User: The target is an acyl carrier protein from Streptomycetaceae.
Target sequence: MTEHPTTTAGLTPDVEDLLVRELRVKPEALAADATLEEAGLDSLSLVELSVMLSELLDSKVSEDEIHDARTVGGLAVLVENKRRGR
Starting minibinder: SERRARLLVEVLLALIPHYLRHGGDEERFEARFDERLERFERELREMSPREREELGEEMEAEAAREAHRQGRPSRVFRRHARRIIEAYRRVA

In silico complex, binder last:
Amino acid sequence: MTEHPTTTAGLTPDVEDLLVRELRVKPEALAADATLEEAGLDSLSLVELSVMLSELLDSKVSEDEIHDARTVGGLAVLVENKRRGR
Amino acid sequence: SERRARLLVEVLLALIPHYLRHGGDEERFEARFDERLERFERELREMSPREREELGEEMEAEAAREAHRQGRPSRVFRRHARRIIEAYRRVA
């Protein structure tokens, strides 16, 4: 069946696709409480995510902000905040 | 497409100074760089000649800006930046 959106820590489909397709994160690793490292994102991946999220959101998303989010759930909050702040 | 090719240039140019600043696993860095470079070539092939020409001008400008930020760019930076330009030239 389809994957339930609330089990992906509030990630929108475009951000989830970015993580899975571009950064090779396994979909099953996208639990809200998973750390970004547990999801499979190393320091190189965080650089790439910073660039890719900034482009996707048309708003600066720094490596430090991503690091400070710590978890997939934290990342989802960061993304939502960026969309509201424009 | 042009939008995606531009993104890949930014990613490639961001990976180099990150690696130089923090070091780490050279094999992992090179593999990641190579994979993104291959994607860049694929995106270039889907672009029109005019789109590729515009990207080439912007790509060279962005690489120059990054080299300036480093002051005296290292041999690693120059080699990898050259690989981006060479990939562009293979398609264009």

Model: Every structure and effect described here is a computed prediction, not a measurement.

User: What do Leu15Ala and Arg36Glu do to the binder?

Model: Predicted affinity falls sharply. Originally, Leu15 packs against the target's Leu44 and Glu48, while Arg36 forms a salt bridge with Glu48 and a hydrogen bond to the Glu22 backbone. The mutant cannot be placed reliably, but lost hydrophobic bulk and an acid facing acids could both contribute.

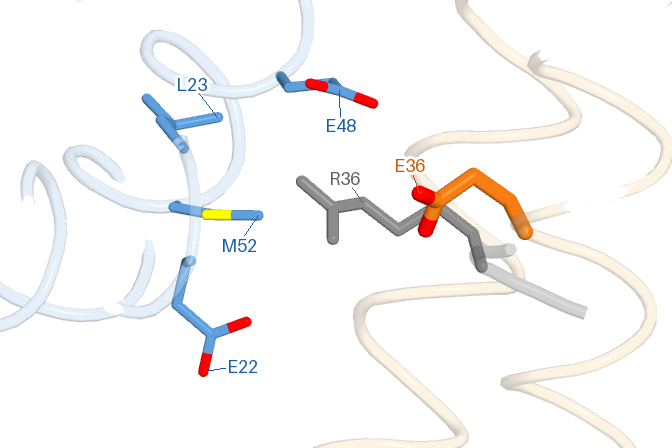
Arg36Glu near the target's Glu22, Leu23, Glu48 and Met52, with the old side chain gray, the new one orange and target residues blue. Only one of the repeated predictions is pictured each time, with dashes for its possible hydrogen bonds; some don't hold up in repeat predictions, and the text doesn't count them.

User: What about Met47Leu?

Model: Predicted affinity rises, making this the best design so far. Neither side chain at this loop position steadily touches the target, so the effect is presumably indirect. The binder's Arg39 gains a hydrogen bond to the target's Glu22 backbone, though some packing elsewhere disappears.

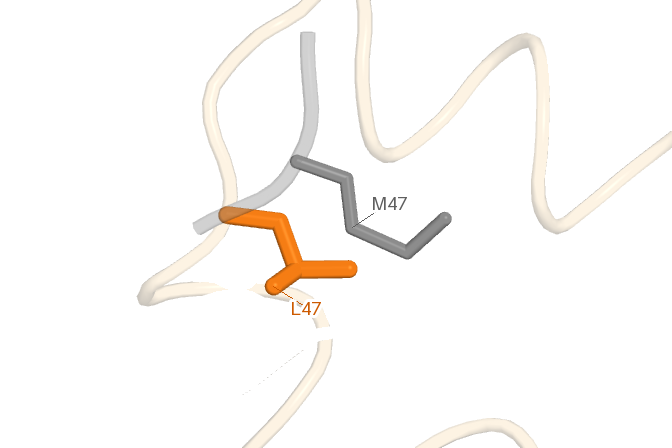
Met47Leu, with no target residue close enough to draw.

User: And adding Leu12Met?

Model: It lowers predicted affinity, so Leu12 stays. This first-helix position makes no lasting target contact either way, and the contacts gained elsewhere do not explain the decline.

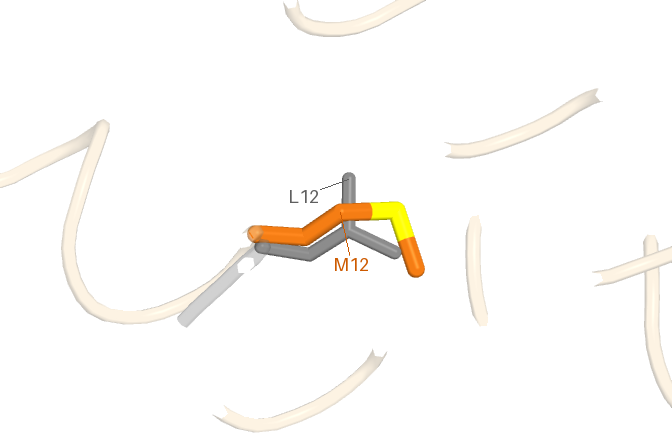
Leu12Met, with no target residue in range.

User: How does Ala14Ser fare?

Model: Predicted affinity falls, and Ala14 is kept. Both residues only graze the target's Val47 and Val51. A hydroxyl may suit that nonpolar patch poorly, and serine also favors helices less than alanine.

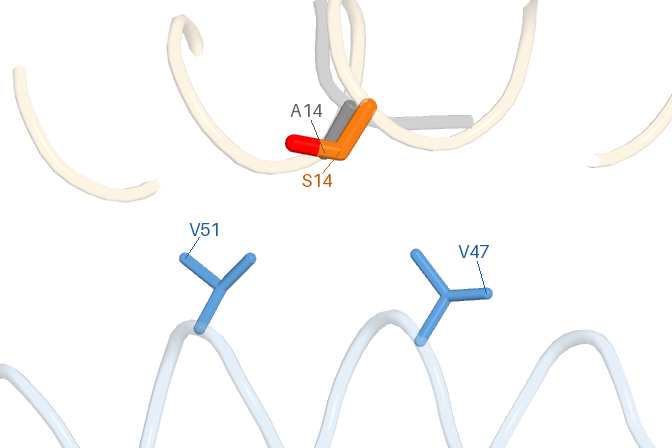
Ala14Ser beside the target's Val47 and Val51.

User: What happens with Arg4Met, Leu7Glu and Arg28His?

Model: Together they reduce predicted affinity and are dropped. Met4 loses the salt bridge to the target's Glu22, and His28 has a hydrogen bond to Asp42 in place of a salt bridge. Position 7 shifts from the target's Glu55 to Met52. All three make the binder less positive against an acidic surface, a plausible shared cause.

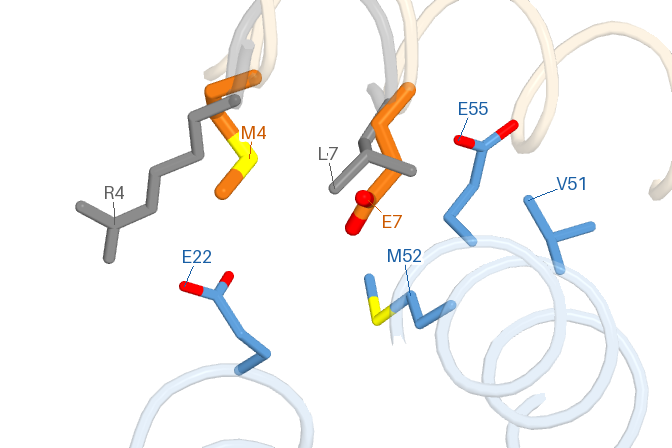
Leu7Glu and Arg4Met with the target's Glu22, Val51, Met52 and Glu55.

User: And Val11His with Arg32Tyr?

Model: Predicted affinity falls steeply. In the second helix, Arg32 bridges the target's Asp42 and Glu48 and hydrogen-bonds to Ser45. Tyrosine keeps only packing on Leu44 and a hydrogen bond to Glu48. His11 trades the target's Met52 for Val47, bringing a polar ring into a largely hydrophobic patch. Either change could be costly.

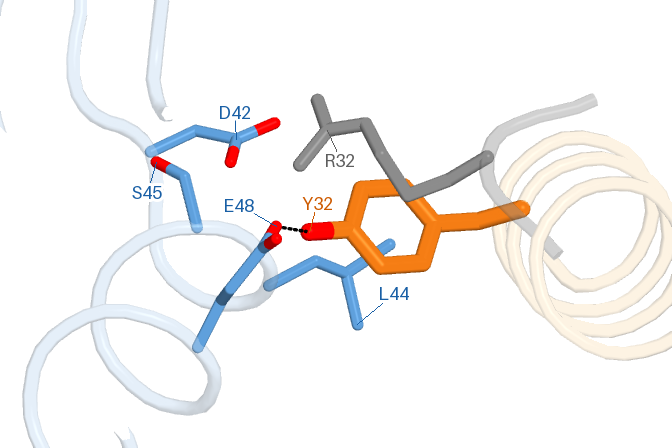
Arg32Tyr among the target's Asp42, Leu44, Ser45 and Glu48.

User: What if Arg28His is paired with Arg36Glu?

Model: This mutant has lower predicted affinity and is set aside. His28 again gives up the salt bridge to the target's Asp42. Glu36 puts a negative charge beside the target's Glu48, likely turning attraction into repulsion, though the two effects cannot be separated.

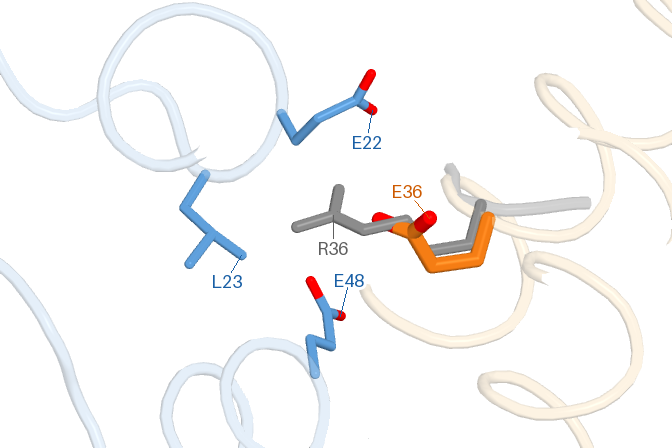
Arg36Glu near the target's Glu22, Leu23 and Glu48.

User: What do Glu10Arg, Val11Ile and Glu54Arg do?

Model: Predicted affinity rises, and all three join the best design so far. Arg10 replaces a like-charge encounter with the target's Glu55 with a salt bridge. Ile11 keeps valine's packing on Glu48, Val51 and Met52, perhaps filling the space better, while position 54 stays off the interface. The binder's Arg6 and Arg21 also gain salt bridges, to the target's Glu55 and Glu63 respectively. No single mutation can be credited.

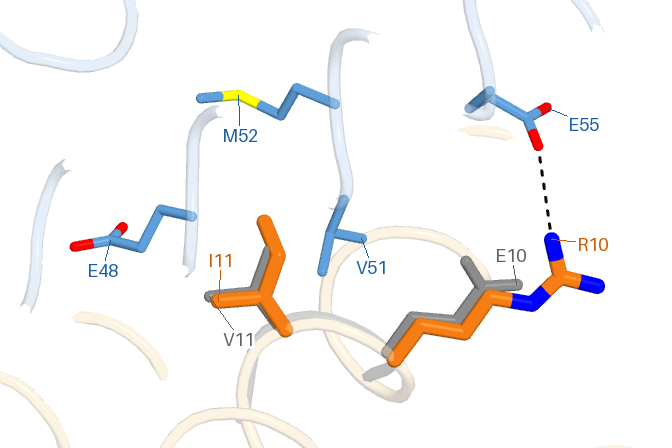
Val11Ile and Glu10Arg with the target's Glu48, Val51, Met52 and Glu55.

User: How about Gly24Val?

Model: Predicted affinity holds about level, so Gly24 remains. Valine adds packing from this loop onto the target's Leu44, and the binder's His18 gains a hydrogen bond to the target's Ser43, without evident benefit.

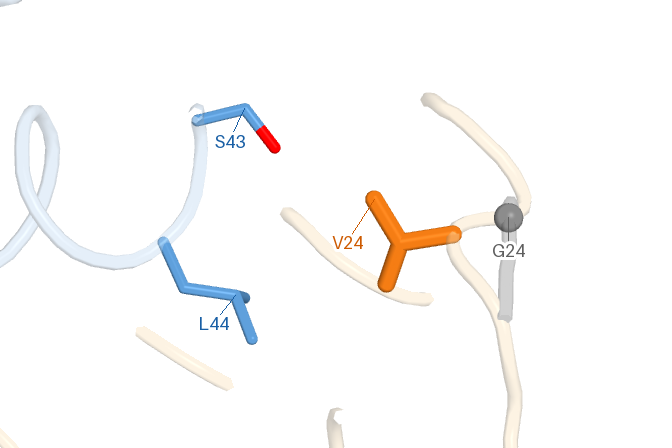
Gly24Val near the target's Ser43 and Leu44.

User: And Arg32Lys?

Model: Predicted affinity falls. Lysine still pairs with the target's Glu48 and packs on Leu44, but loses Asp42 and Ser45. Charge alone seems insufficient: arginine's broad guanidinium group can engage several partners at once, and it is retained.

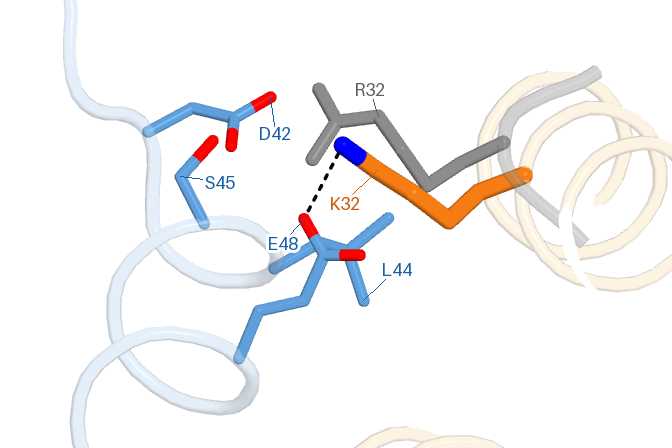
Arg32Lys among the target's Asp42, Leu44, Ser45 and Glu48.

User: What about Leu7Phe, Leu15Phe and Arg32Trp?

Model: There is a large fall in predicted affinity, and no trustworthy bound structure emerges. Beforehand, Leu7 rests on the target's Val51, Met52 and Glu55, and Leu15 on Leu44 and Val47. Aromatic rings may crowd these sites, and tryptophan cannot reproduce Arg32's salt bridges.

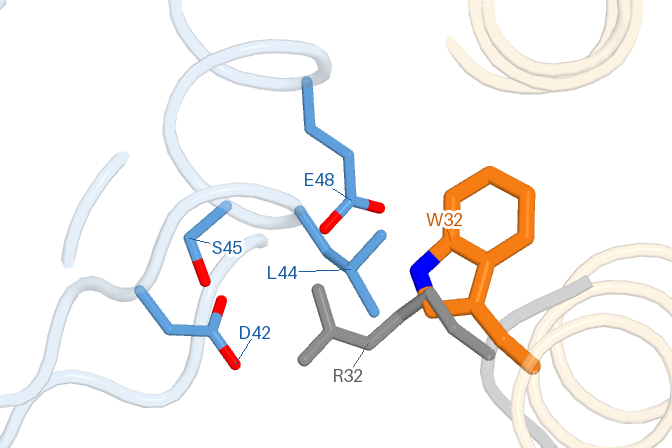
Arg32Trp with the target's Asp42, Leu44, Ser45 and Glu48.

User: What comes of Arg6Ala, Arg21Lys and Arg42Ala?

Model: Predicted affinity barely moves, and the mutations are not kept. Positions 6 and 21 lose their salt bridges to the target's Glu55 and Glu63, while position 42 has no steady contact either way. Those bridges look dispensable, perhaps partly because the binder's Arg3 and Arg10 also reach Glu55.

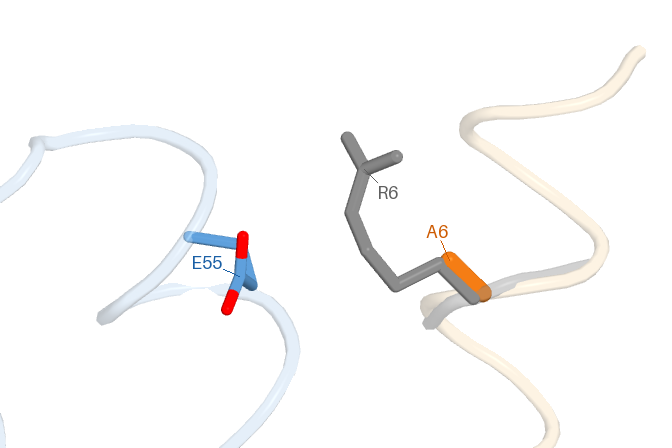
Arg6Ala near the target's Glu55.

User: And Arg4Lys, Leu7Phe and Arg32His?

Model: Predicted affinity falls a long way. Lys4 only brushes the target's Glu22, and Phe7 leaves Val51 while reaching Leu18. His32 hydrogen-bonds to the target's Glu48 but loses both salt bridges and the link to Ser45. Given the Arg32Lys result, that broken network probably contributes.

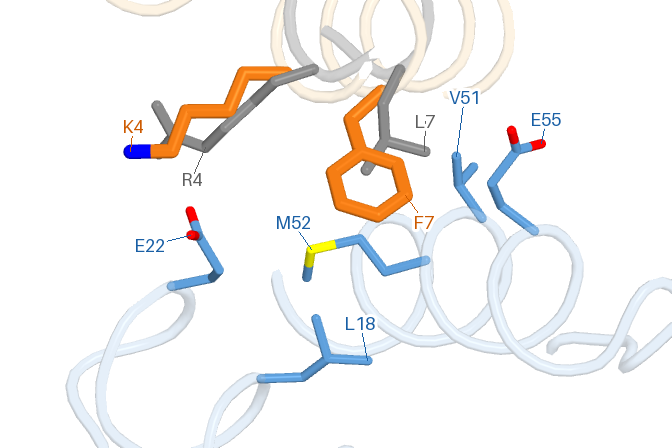
Leu7Phe and Arg4Lys with the target's Leu18, Glu22, Val51, Met52 and Glu55.

User: How do Arg4Asp and Ile11Met fare?

Model: They lower predicted affinity and are dropped. Asp4 loses the salt bridge to the target's Glu22, and the binder's Arg39 loses its hydrogen bond to that residue's backbone. Met11 touches the same residues as isoleucine, so the contacts point toward Glu22, without clearing methionine.

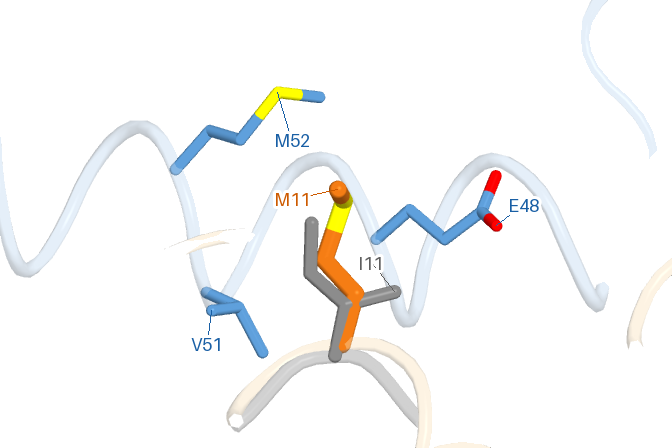
Ile11Met against the target's Glu48, Val51 and Met52.

User: What about Leu55Ala with Pro73Asp?

Model: Predicted affinity is essentially unchanged, and neither is adopted. These positions, in the third helix and a loop, have no steady target contact before or after.

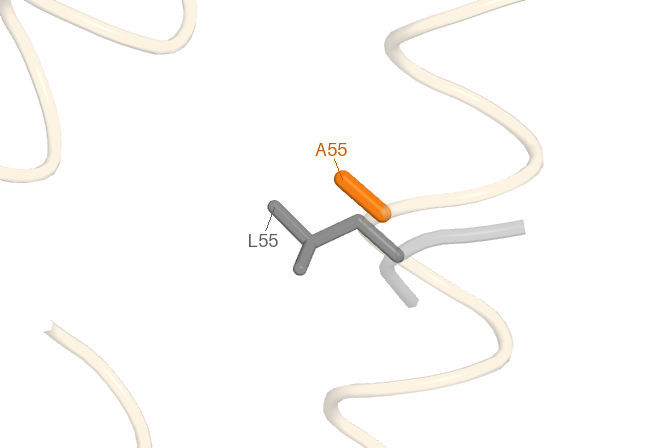
Leu55Ala, with no target residue near enough to show.

User: What does Leu15Val do?

Model: Predicted affinity falls sharply. Leucine spans the target's Leu44 and Val47, whereas the shorter valine reaches only Leu44. Leucine's reach probably matters, and valine's lower helix propensity may add to the cost.

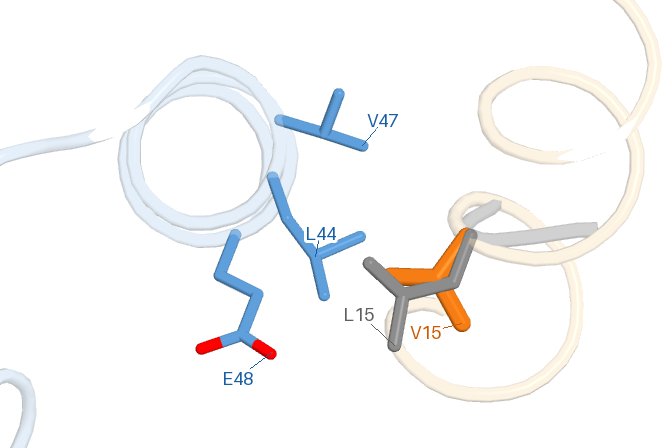
Leu15Val beside the target's Leu44, Val47 and Glu48.

User: And Pro17Ala with Glu43Ala?

Model: Predicted affinity rises, and the pair enters the best design so far. Neither position steadily touches the target, and the binder even loses Arg6's bridge to the target's Glu55 and His18's packing on Ser43. The contacts do not explain the gain, though replacing proline may steady the first helix, and removing an acid may ease repulsion.

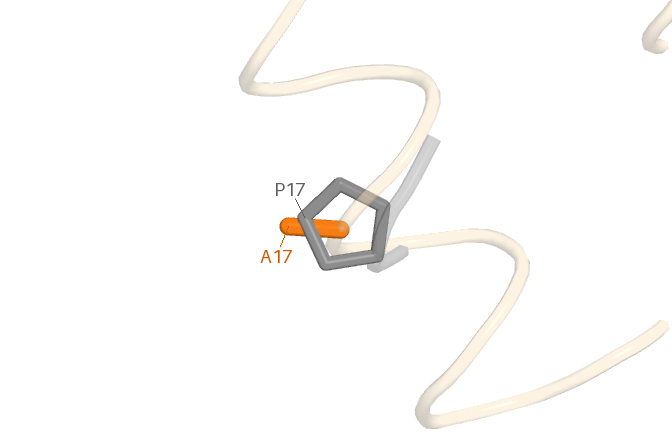
Pro17Ala, with no target residue within drawing range.

User: What happens with Arg21Phe and Arg36Ala?

Model: Predicted affinity falls, so both arginines stay. Their respective salt bridges to the target's Glu63 and Glu48 vanish, and the binder's Arg39 picks up Glu48 while losing its hydrogen bond to the Glu22 backbone. Since Arg21's bridge seemed dispensable earlier, Arg36Ala is the likelier cause.

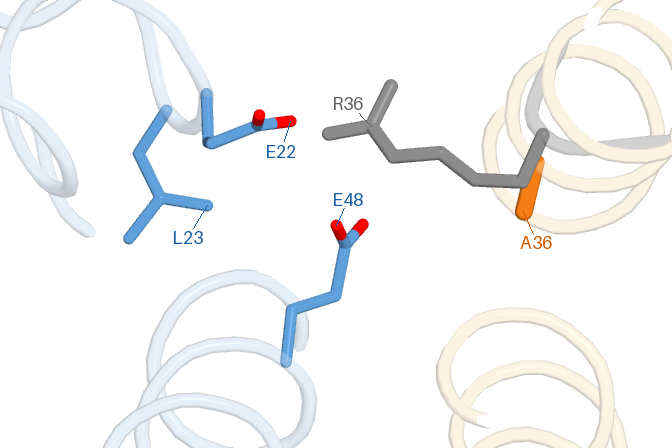
Arg36Ala near the target's Glu22, Leu23 and Glu48.

User: And Leu37Ala with Arg54Gln?

Model: Predicted affinity falls here, and neither is kept. Both positions lack steady target contacts, although the binder's His18 loses a hydrogen bond to the target's Glu63. Looser packing within the binder or reduced positive charge might be responsible.

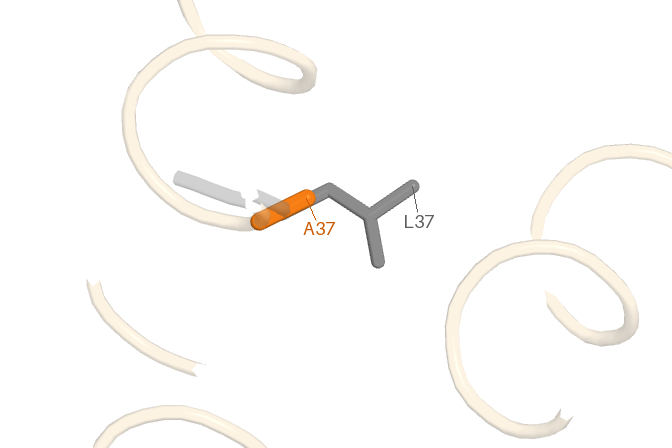
Leu37Ala, with no target residue close enough to appear.

User: Which design is best overall?

Model: The one carrying Glu10Arg, Val11Ile, Pro17Ala, Glu43Ala, Met47Leu and Glu54Arg. Its interface is confidently modelled, and its predicted affinity is far above the starting design's.
Final sequence: SERRARLLVRILLALIAHYLRHGGDEERFEARFDERLERFERALRELSPRERERLGEEMEAEAAREAHRQGRPSRVFRRHARRIIEAYRRVA

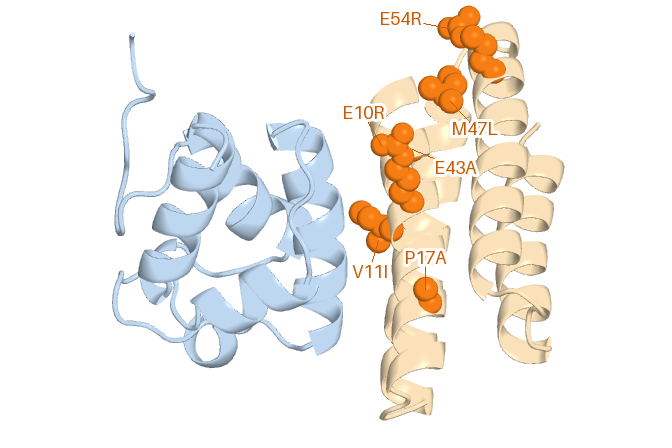
The final complex, with the target pale blue, the binder pale orange and side chains that differ from the start as orange spheres.

User: What does this target want from a binder?

Model: The predictions favor aliphatic side chains flanked by arginines. Along the binder's first helix, Leu7, Ile11 and Leu15 cover the target's Leu44, Val47, Val51 and Met52, with a small alanine alongside at position 14. Among the binder's arginines, Arg32 ties together the target's Asp42, Ser45 and Glu48, and Arg36 reinforces Glu48. Arg4 and Arg39 meet the target's Glu22, while Arg3 and Arg10 meet Glu55.

Single mutations give the firmest support to Leu15 and Arg32, while most other interface preferences rest on combined changes. The predictions argue against shortening Leu15, replacing Arg32 even with lysine, putting aromatic rings or polar groups on the hydrophobic patch, and facing the target's acids with more acids.